The binder covered a largely hydrophobic surface of MraZ, a transcriptional regulator from Armatimonadota. Helices, strands and a short loop formed this surface, with charged side chains lying beside the nonpolar ones. The binder was a 65-residue helical minibinder. Nothing was measured in a lab: all structures were predicted, and each effect was called from a model's assessment of the interface.

Target sequence: MVFQGEFDHSVDDKGRVIIPTKFRSSLGERFYMTKGVGGCIFVYTEAAYKQLSDTLNKQRQLDEHTIRLQRFFTSTESSVDGQGRVAIPSKLRDWAKIGEQGDVVIVGASARIEIWASDAWERYNDELTDEMISFSAREVGIA

Starting binder: SETKAQLRAKSLVAFSRFLQALEEEDERAARRAIGELRDLARRMQSENVAQWADMLEFYVSVRFQ

Predicted complex (target, then binder):
Amino acid sequence: MVFQGEFDHSVDDKGRVIIPTKFRSSLGERFYMTKGVGGCIFVYTEAAYKQLSDTLNKQRQLDEHTIRLQRFFTSTESSVDGQGRVAIPSKLRDWAKIGEQGDVVIVGASARIEIWASDAWERYNDELTDEMISFSAREVGIA
Amino acid sequence: SETKAQLRAKSLVAFSRFLQALEEEDERAARRAIGELRDLARRMQSENVAQWADMLEFYVSVRFQ
Repeated sequence: MVFQGEFDHSVDDKGRVIIPTKFRSSLGERFYMTKGVGGCIFVYTEAAYKQLSDTLNKQRQLDEHTIRLQRFFTSTESSVDGQGRVAIPSKLRDWAKIGEQGDVVIVGASARIEIWASDAWERYNDELTDEMISFSAREVGIA
Repeated sequence: SETKAQLRAKSLVAFSRFLQALEEEDERAARRAIGELRDLARRMQSENVAQWADMLEFYVSVRFQ
């Protein structure tokens, strides 16, 4: 299943955000939120989170590393409510720097959904774009 | 020649080293771990691992400013 698109929303006063209708059927009744590596929130389907968890559990030679990775990917089992909202735990809002009633972008990232603070998403895209332009110019000799 | 499973295990170790570097507030070690991930991404031909390295580099730039 492939998630695509960017959707602007805000977190309400109870820490909830609308999940875009486009994503709800593919996300299923139960899904899992974890810390995201760029300072965002990762949202996994049940199947995707099980695969991640199984992968980590099979890494016997990574015992101390396995514990660290499992702690980072500690998840919150979640579902949308009758209005299509999900509560984002305060620990994940702190990680992602999402303030009270803060603006977010919900991003389809192929196999997962990502929730970003809007200013962080803008900065991330600006930095990625600048690096790609500078790299391309150097590769072709323009810069 | 390394298998895909061996490369995946190495990428998990590199990410764990990144997390350890954050715990220790060691920017240099964090950037070394990112470099390891980028090298592994090329060897795995994995856009996903490369994207993780980009995201981690962004995080480090914000964290250690």

The binder's first helix laid L12, F15 and L19 across the target's L69, F72 and F73, while its S16 and E23 made polar contacts with target R68. Its third helix gathered W52, M55 and L56 around target V37 and placed F58 near target W116 and Y124. Each mutant was built from the running best, initially the starting binder, and compared with it.

L56K/V62T, applied to this binder, yielded a far looser predicted binder of the target. Binder L56, in the third helix, had rested on target V37, whereas binder V62 only grazed target R123. The mutant could not be placed reliably. A charged lysine against valine seemed the likelier problem, though the edits were not separated.

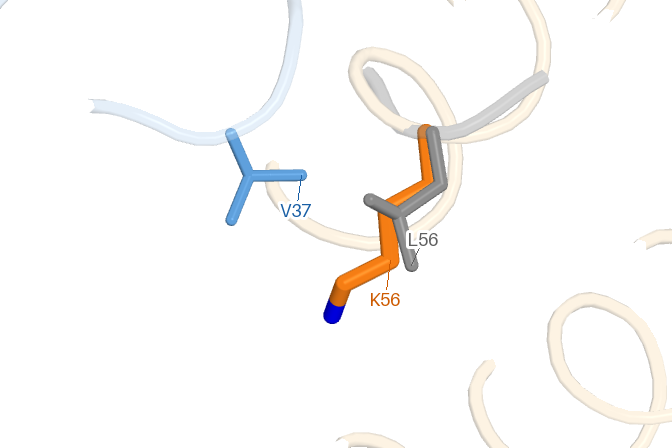
L56K beside target V37, with the old side chain in gray, the new one in orange and target residues in blue. These views use one predicted model apiece and draw its polar contacts as dashes; the discussion ignores those that don't recur across predictions.

The L12K/Q20E change seemed to hurt predicted binding badly. In the first helix, L12 had packed against target L69 and Q20 against target R68, but the mutant had no trustworthy placement. Glutamate might suit a neighboring arginine, so suspicion fell more on lysine, whose charge is costly to bury against leucine.

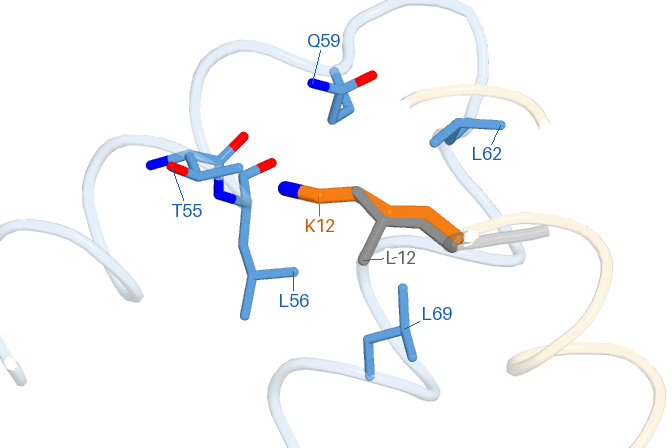
L12K laid onto the earlier pose, near target L56, Q59 and L69.

The way I read the prediction, V13I/F58V was a large loss for binding. Binder I13 touched target H65 just as valine had. The ring of binder F58 had spanned target W116, R123, Y124 and E127, and valine reached only Y124 and E127. Elsewhere, binder L12 left target L69 and binder Y59 left target W95. A new hydrogen bond from binder N48 to target R112 apparently could not offset the thinner packing.

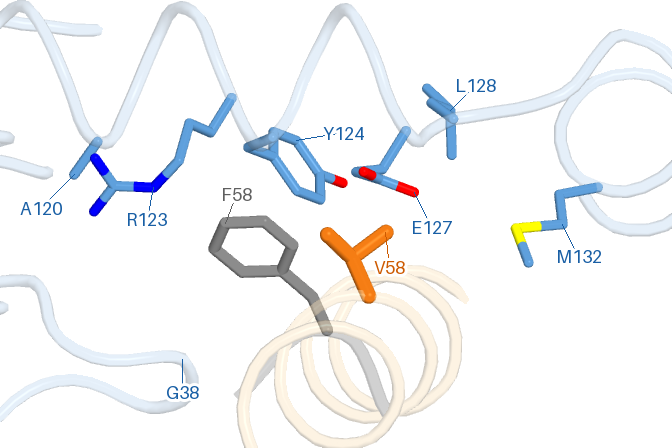
F58V among target R123, Y124 and E127.

Once L19Y/F58V was introduced, the design became a much weaker binder in the model. No dependable complex emerged. Shrinking binder F58 again removed a broad ring, while tyrosine added bulk and a hydroxyl where binder L19 had fitted against target R68 and F72. Either could have contributed.

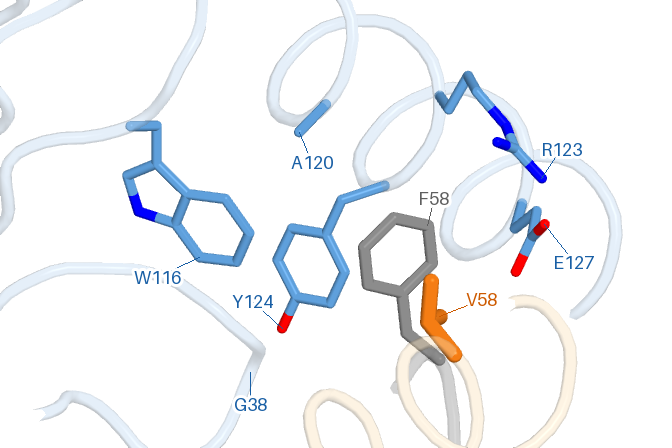
F58V laid onto the earlier pose, near target W116, R123 and Y124.

The L19I/V62Q variant was expected to bind the target about as well as the running best. Binder I19 preserved leucine's size, nonpolar character and contacts with target R68 and F72. Binder Q62 formed a hydrogen bond to target R123, which valine had only brushed. Such peripheral bonds compete with water, perhaps explaining why no benefit appeared. The starting binder remained the running best.

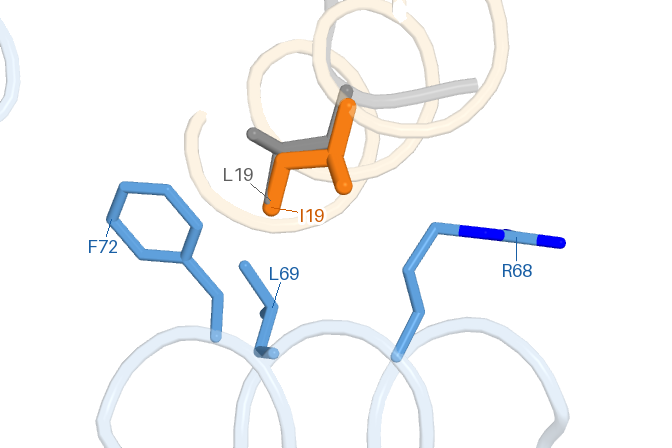
L19I beside target R68, L69 and F72.

Predicted binding by the R8E/F15L variant surpassed that of the running best. In the first helix, E8 settled against target T55, which arginine had scarcely reached. Binder L15 kept target L69 and F73 but gave up phenylalanine's contacts with V37 and F72. Meanwhile, binder L12 reached target L56, binder D54 met target L128, and binder S61 hydrogen-bonded to target E127. The smaller leucine may have let the helices seat better, although neither edit was tested alone. Both were carried forward.

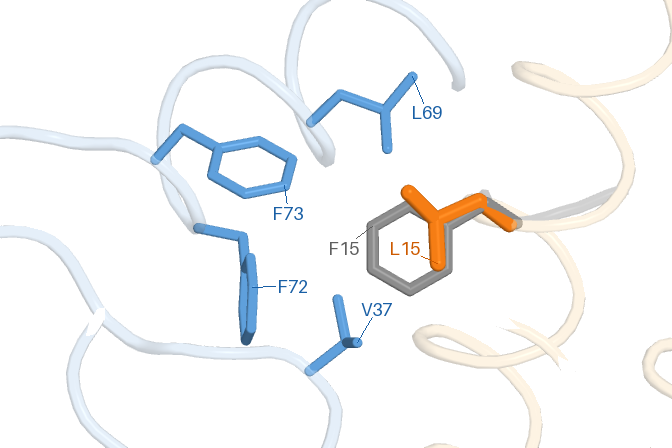
F15L among target V37, L69, F72 and F73.

L12K/L15F, applied to the new running best, yielded a much looser binder in the prediction. The model could not settle on a complex. Binder position 15 had merely returned to the phenylalanine of the starting design. The stronger suspect was again lysine, replacing binder L12 where it lay against target L56, Q59 and L69.

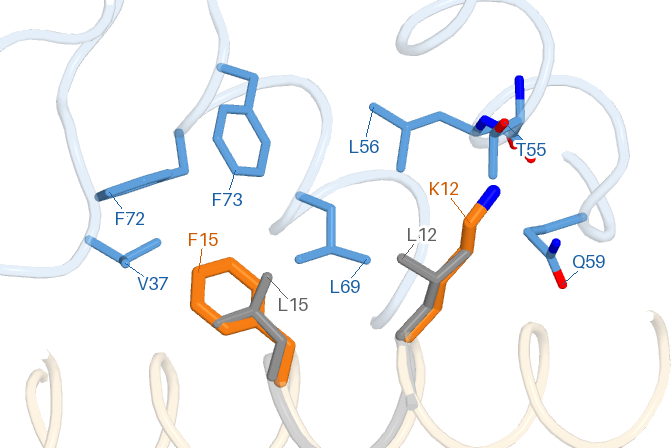
L12K/L15F laid onto the earlier pose, near target L56, Q59, L69 and F73.

The L15P/M55T change seemed to do severe harm to modelled binding, leaving no credible pose. Proline lacks the backbone hydrogen that a helix needs, so it may have distorted the binder's first helix over target L69 and F73. Threonine was also a short, polar substitute for binder M55, which had stretched among target V37, G38, F42, W116 and Y124.

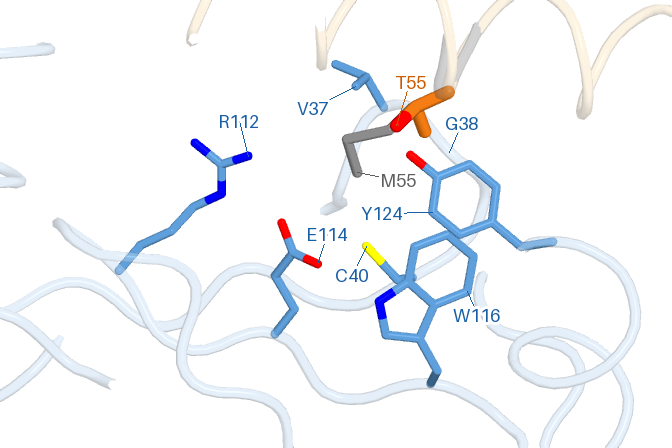
M55T laid onto the earlier pose, near target V37, W116 and Y124.

As I see it, L12M/V13F was a heavy loss for predicted binding. Binder M12 retained target L56 and L69 but lost Q59, and the larger F13 still touched only target H65. The hydrogen bond from binder S61 to target E127 disappeared too. These modest changes did not fully explain so large a drop, but keeping both positions hydrophobic was evidently not enough.

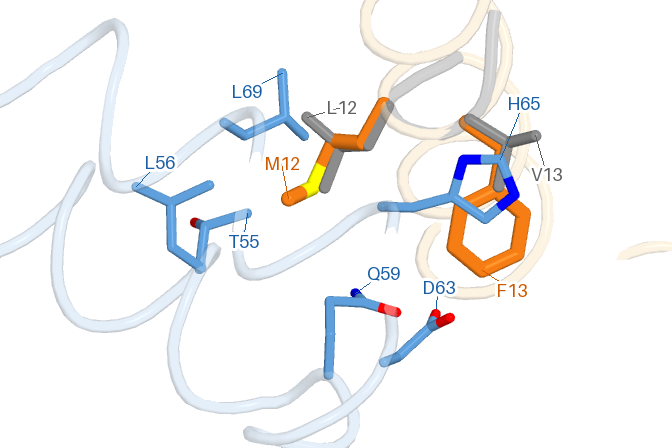
L12M/V13F near target L56, Q59, H65 and L69.

With E8D/F58M introduced, the design became a far weaker predicted binder. The shorter binder D8 no longer held target T55. Binder M58 kept target W116 and Y124 but lost A120, R123 and E127, suggesting that a flexible chain covered this patch less well than a flat ring. Binder M55 also slipped off target G38, and binder S61 lost its hydrogen bond.

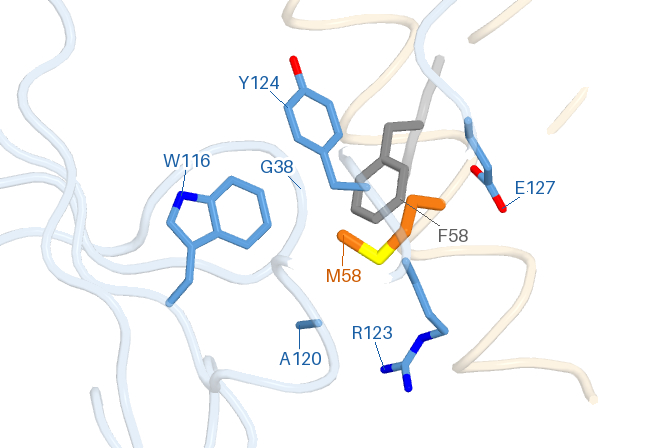
F58M among target W116, A120, R123, Y124 and E127.

The E23K/W52F variant should, by the prediction, have bound much less tightly than the running best. Its position on the target was unresolved. Binder E23 had formed a salt bridge with target R68, which lysine would be expected to repel. In the third helix, phenylalanine offered less surface than W52 had spread over target V37, F42 and F73. The two effects could not be disentangled.

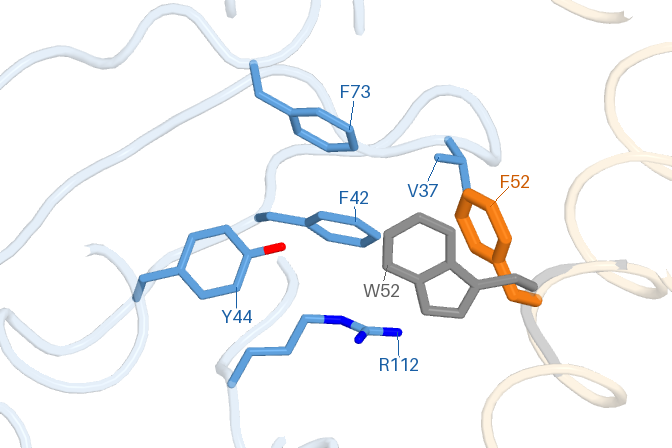
W52F laid onto the earlier pose, near target V37, F42 and F73.

Computed binding by the L12R/Y59L variant trailed far behind that of the running best, with no reliable arrangement of the chains. Arginine, like lysine before it, brought a positive charge to binder position 12, beside target leucines. Leucine removed the ring that binder Y59 had laid against target G38, G39 and W95. Glycines leave backbone exposed, a surface that a flat ring can cover well.

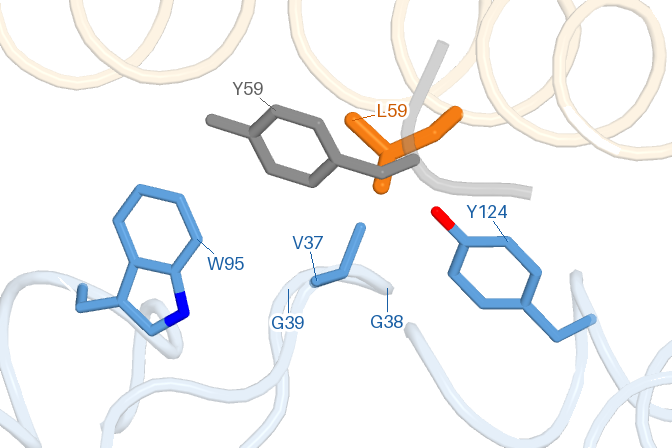
Y59L near target G38, G39 and W95.

S16Q/L56W, applied to the running best, yielded a far looser modelled binder. No convincing pose was found. Binder S16 had tucked against target H65 and L69 while hydrogen-bonding to H65 and R68, a geometry that the longer glutamine might not reproduce. Tryptophan likewise greatly enlarged binder position 56 beside target V37. Crowding at either site was plausible.

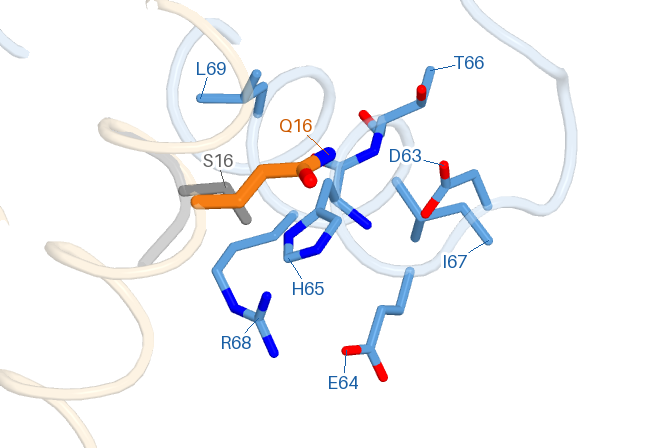
S16Q laid onto the earlier pose, near target H65, R68 and L69.

The E8D/R38I change seemed to hurt predicted binding, though less severely. Binder D8 again fell short of target T55. In the second helix, R38 had just skimmed target E131, and isoleucine made no lasting contact. Losing these peripheral contacts may have outweighed a new hydrogen bond from binder Q51 to target R112 and the separation of binder E57 from the like-charged target E131.

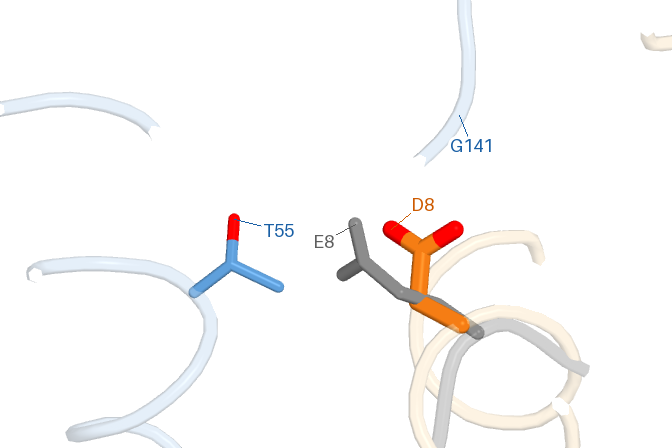
E8D near target T55 and G141.

To my reading, E23L/F58Y was a major loss for computed binding. The mutant had no dependable pose from which to read contacts. Leucine could not replace the salt bridge between binder E23 and target R68, whereas tyrosine preserved the ring at binder position 58 and added only a hydroxyl. Chemistry pointed toward the missing charge, but this mutant alone could not establish that.

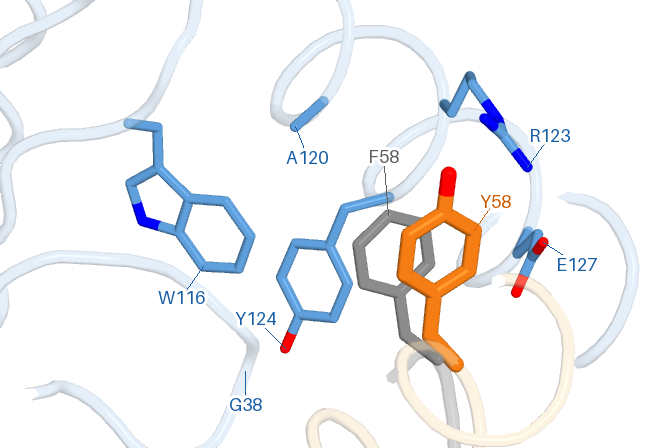
F58Y laid onto the earlier pose, near target W116, A120, R123 and Y124.

Once D54E/F58L was introduced, predicted binding became much weaker. In the third helix, E54 lost aspartate's packing on target L128 and stayed near the negative charge of target E131. Binder L58, like valine earlier, reached only target Y124 and E127. Binder L15 gained target V37, but binder W52 left target F73 and binder M55 left target G38. Removing the ring had again coincided with poorer packing nearby.

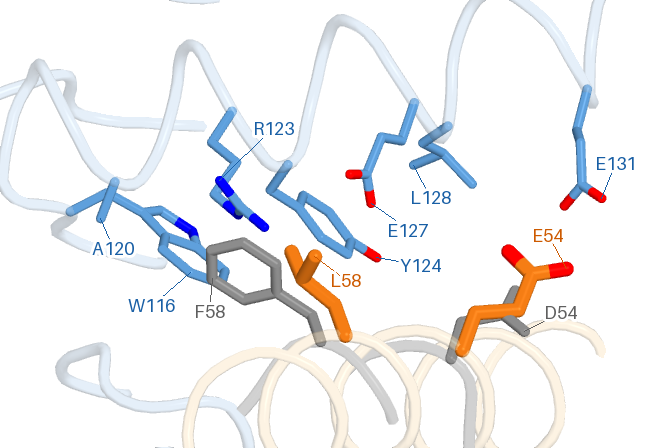
D54E/F58L near target W116, Y124, E127, L128 and E131.

The E8K/N48Y variant was expected to bind far less tightly than the running best. Binder K8 left target T55 for D126 and E127, hydrogen-bonding to the D126 backbone. Binder N48 had made no stable contact, while Y48 packed on target G38, W116, Y124 and L128. However, the whole binder had shifted, separating binder L12 from target L56 and binder S61 from target E127. The new contacts apparently belonged to a less favorable arrangement.

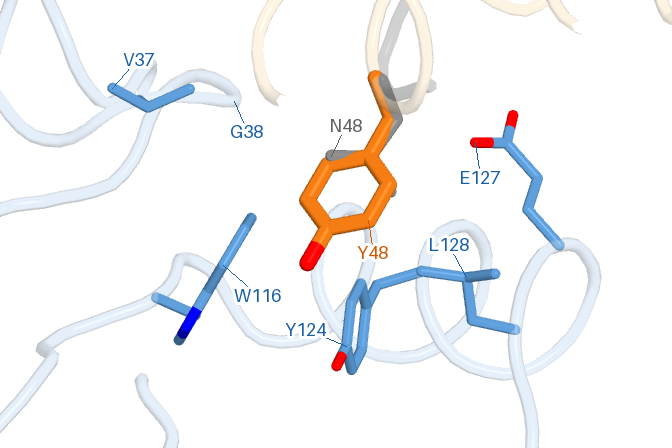
N48Y near target G38, W116, Y124 and L128, with the old binder laid onto the new pose.

Modelled binding by the L56I/F58Y variant surpassed that of the running best. Binder I56 maintained nonpolar contact with target V37. Binder Y58 kept the packing on target W116, R123, Y124 and E127 and added a hydrogen bond to the backbone of A120, although binder M55 lost target G38. That bond offered a plausible explanation, but isoleucine's share was unknown. The result also pointed to E23L as the likelier liability in E23L/F58Y. Both new edits were kept.

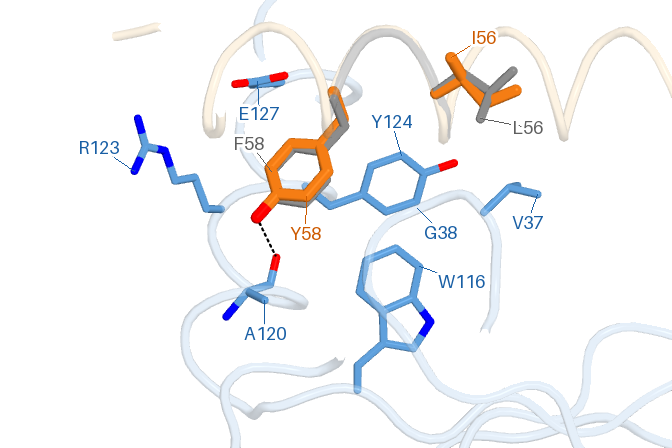
L56I/F58Y near target V37, W116, A120, R123 and Y124.

The best design overall carried R8E/F15L/L56I/F58Y. It had a confidently modelled interface and was predicted to bind far better than the start.

Final binder: SETKAQLEAKSLVALSRFLQALEEEDERAARRAIGELRDLARRMQSENVAQWADMIEYYVSVRFQ

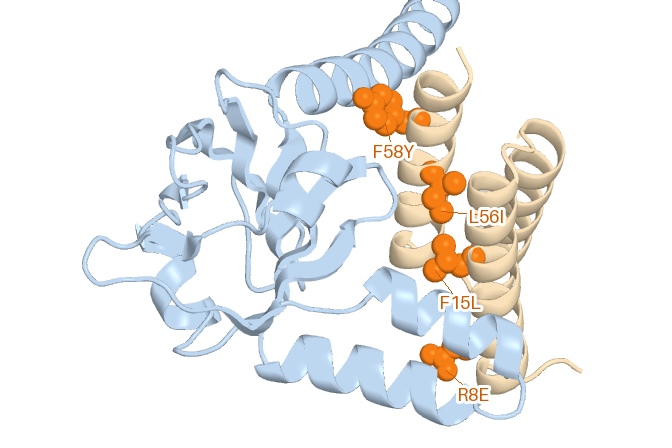
The final complex, with the target in pale blue, the binder in pale orange and the side chains that differ from the start as orange spheres.

Because every mutant paired edits, the preferences of individual positions remained inferences. On the binder's first helix, the predictions favored leucines at 12 and 15 against the patch around target L69, and leucine or isoleucine at 19 against F72. They also favored a small hydrogen-bonding serine at 16 and a negative glutamate at 23, both serving target R68. Glutamate at 8 accompanied an improvement, but was not among the final interface contacts.

On the third helix, the predictions favored W52, M55 and a medium-sized aliphatic residue at 56 around target V37, with Y59 covering the target's glycine loop. Position 58 did best with an aromatic ring against target W116 and Y124, particularly a tyrosine able to reach the A120 backbone. They argued against positive charge at binder positions 12, 23 and 56, proline within the first helix, bulk at 16 or 56, and removal of the ring at 58. New hydrogen bonds were no guarantee of progress: the favored designs kept the nonpolar packing of both helices and the salt bridge to target R68.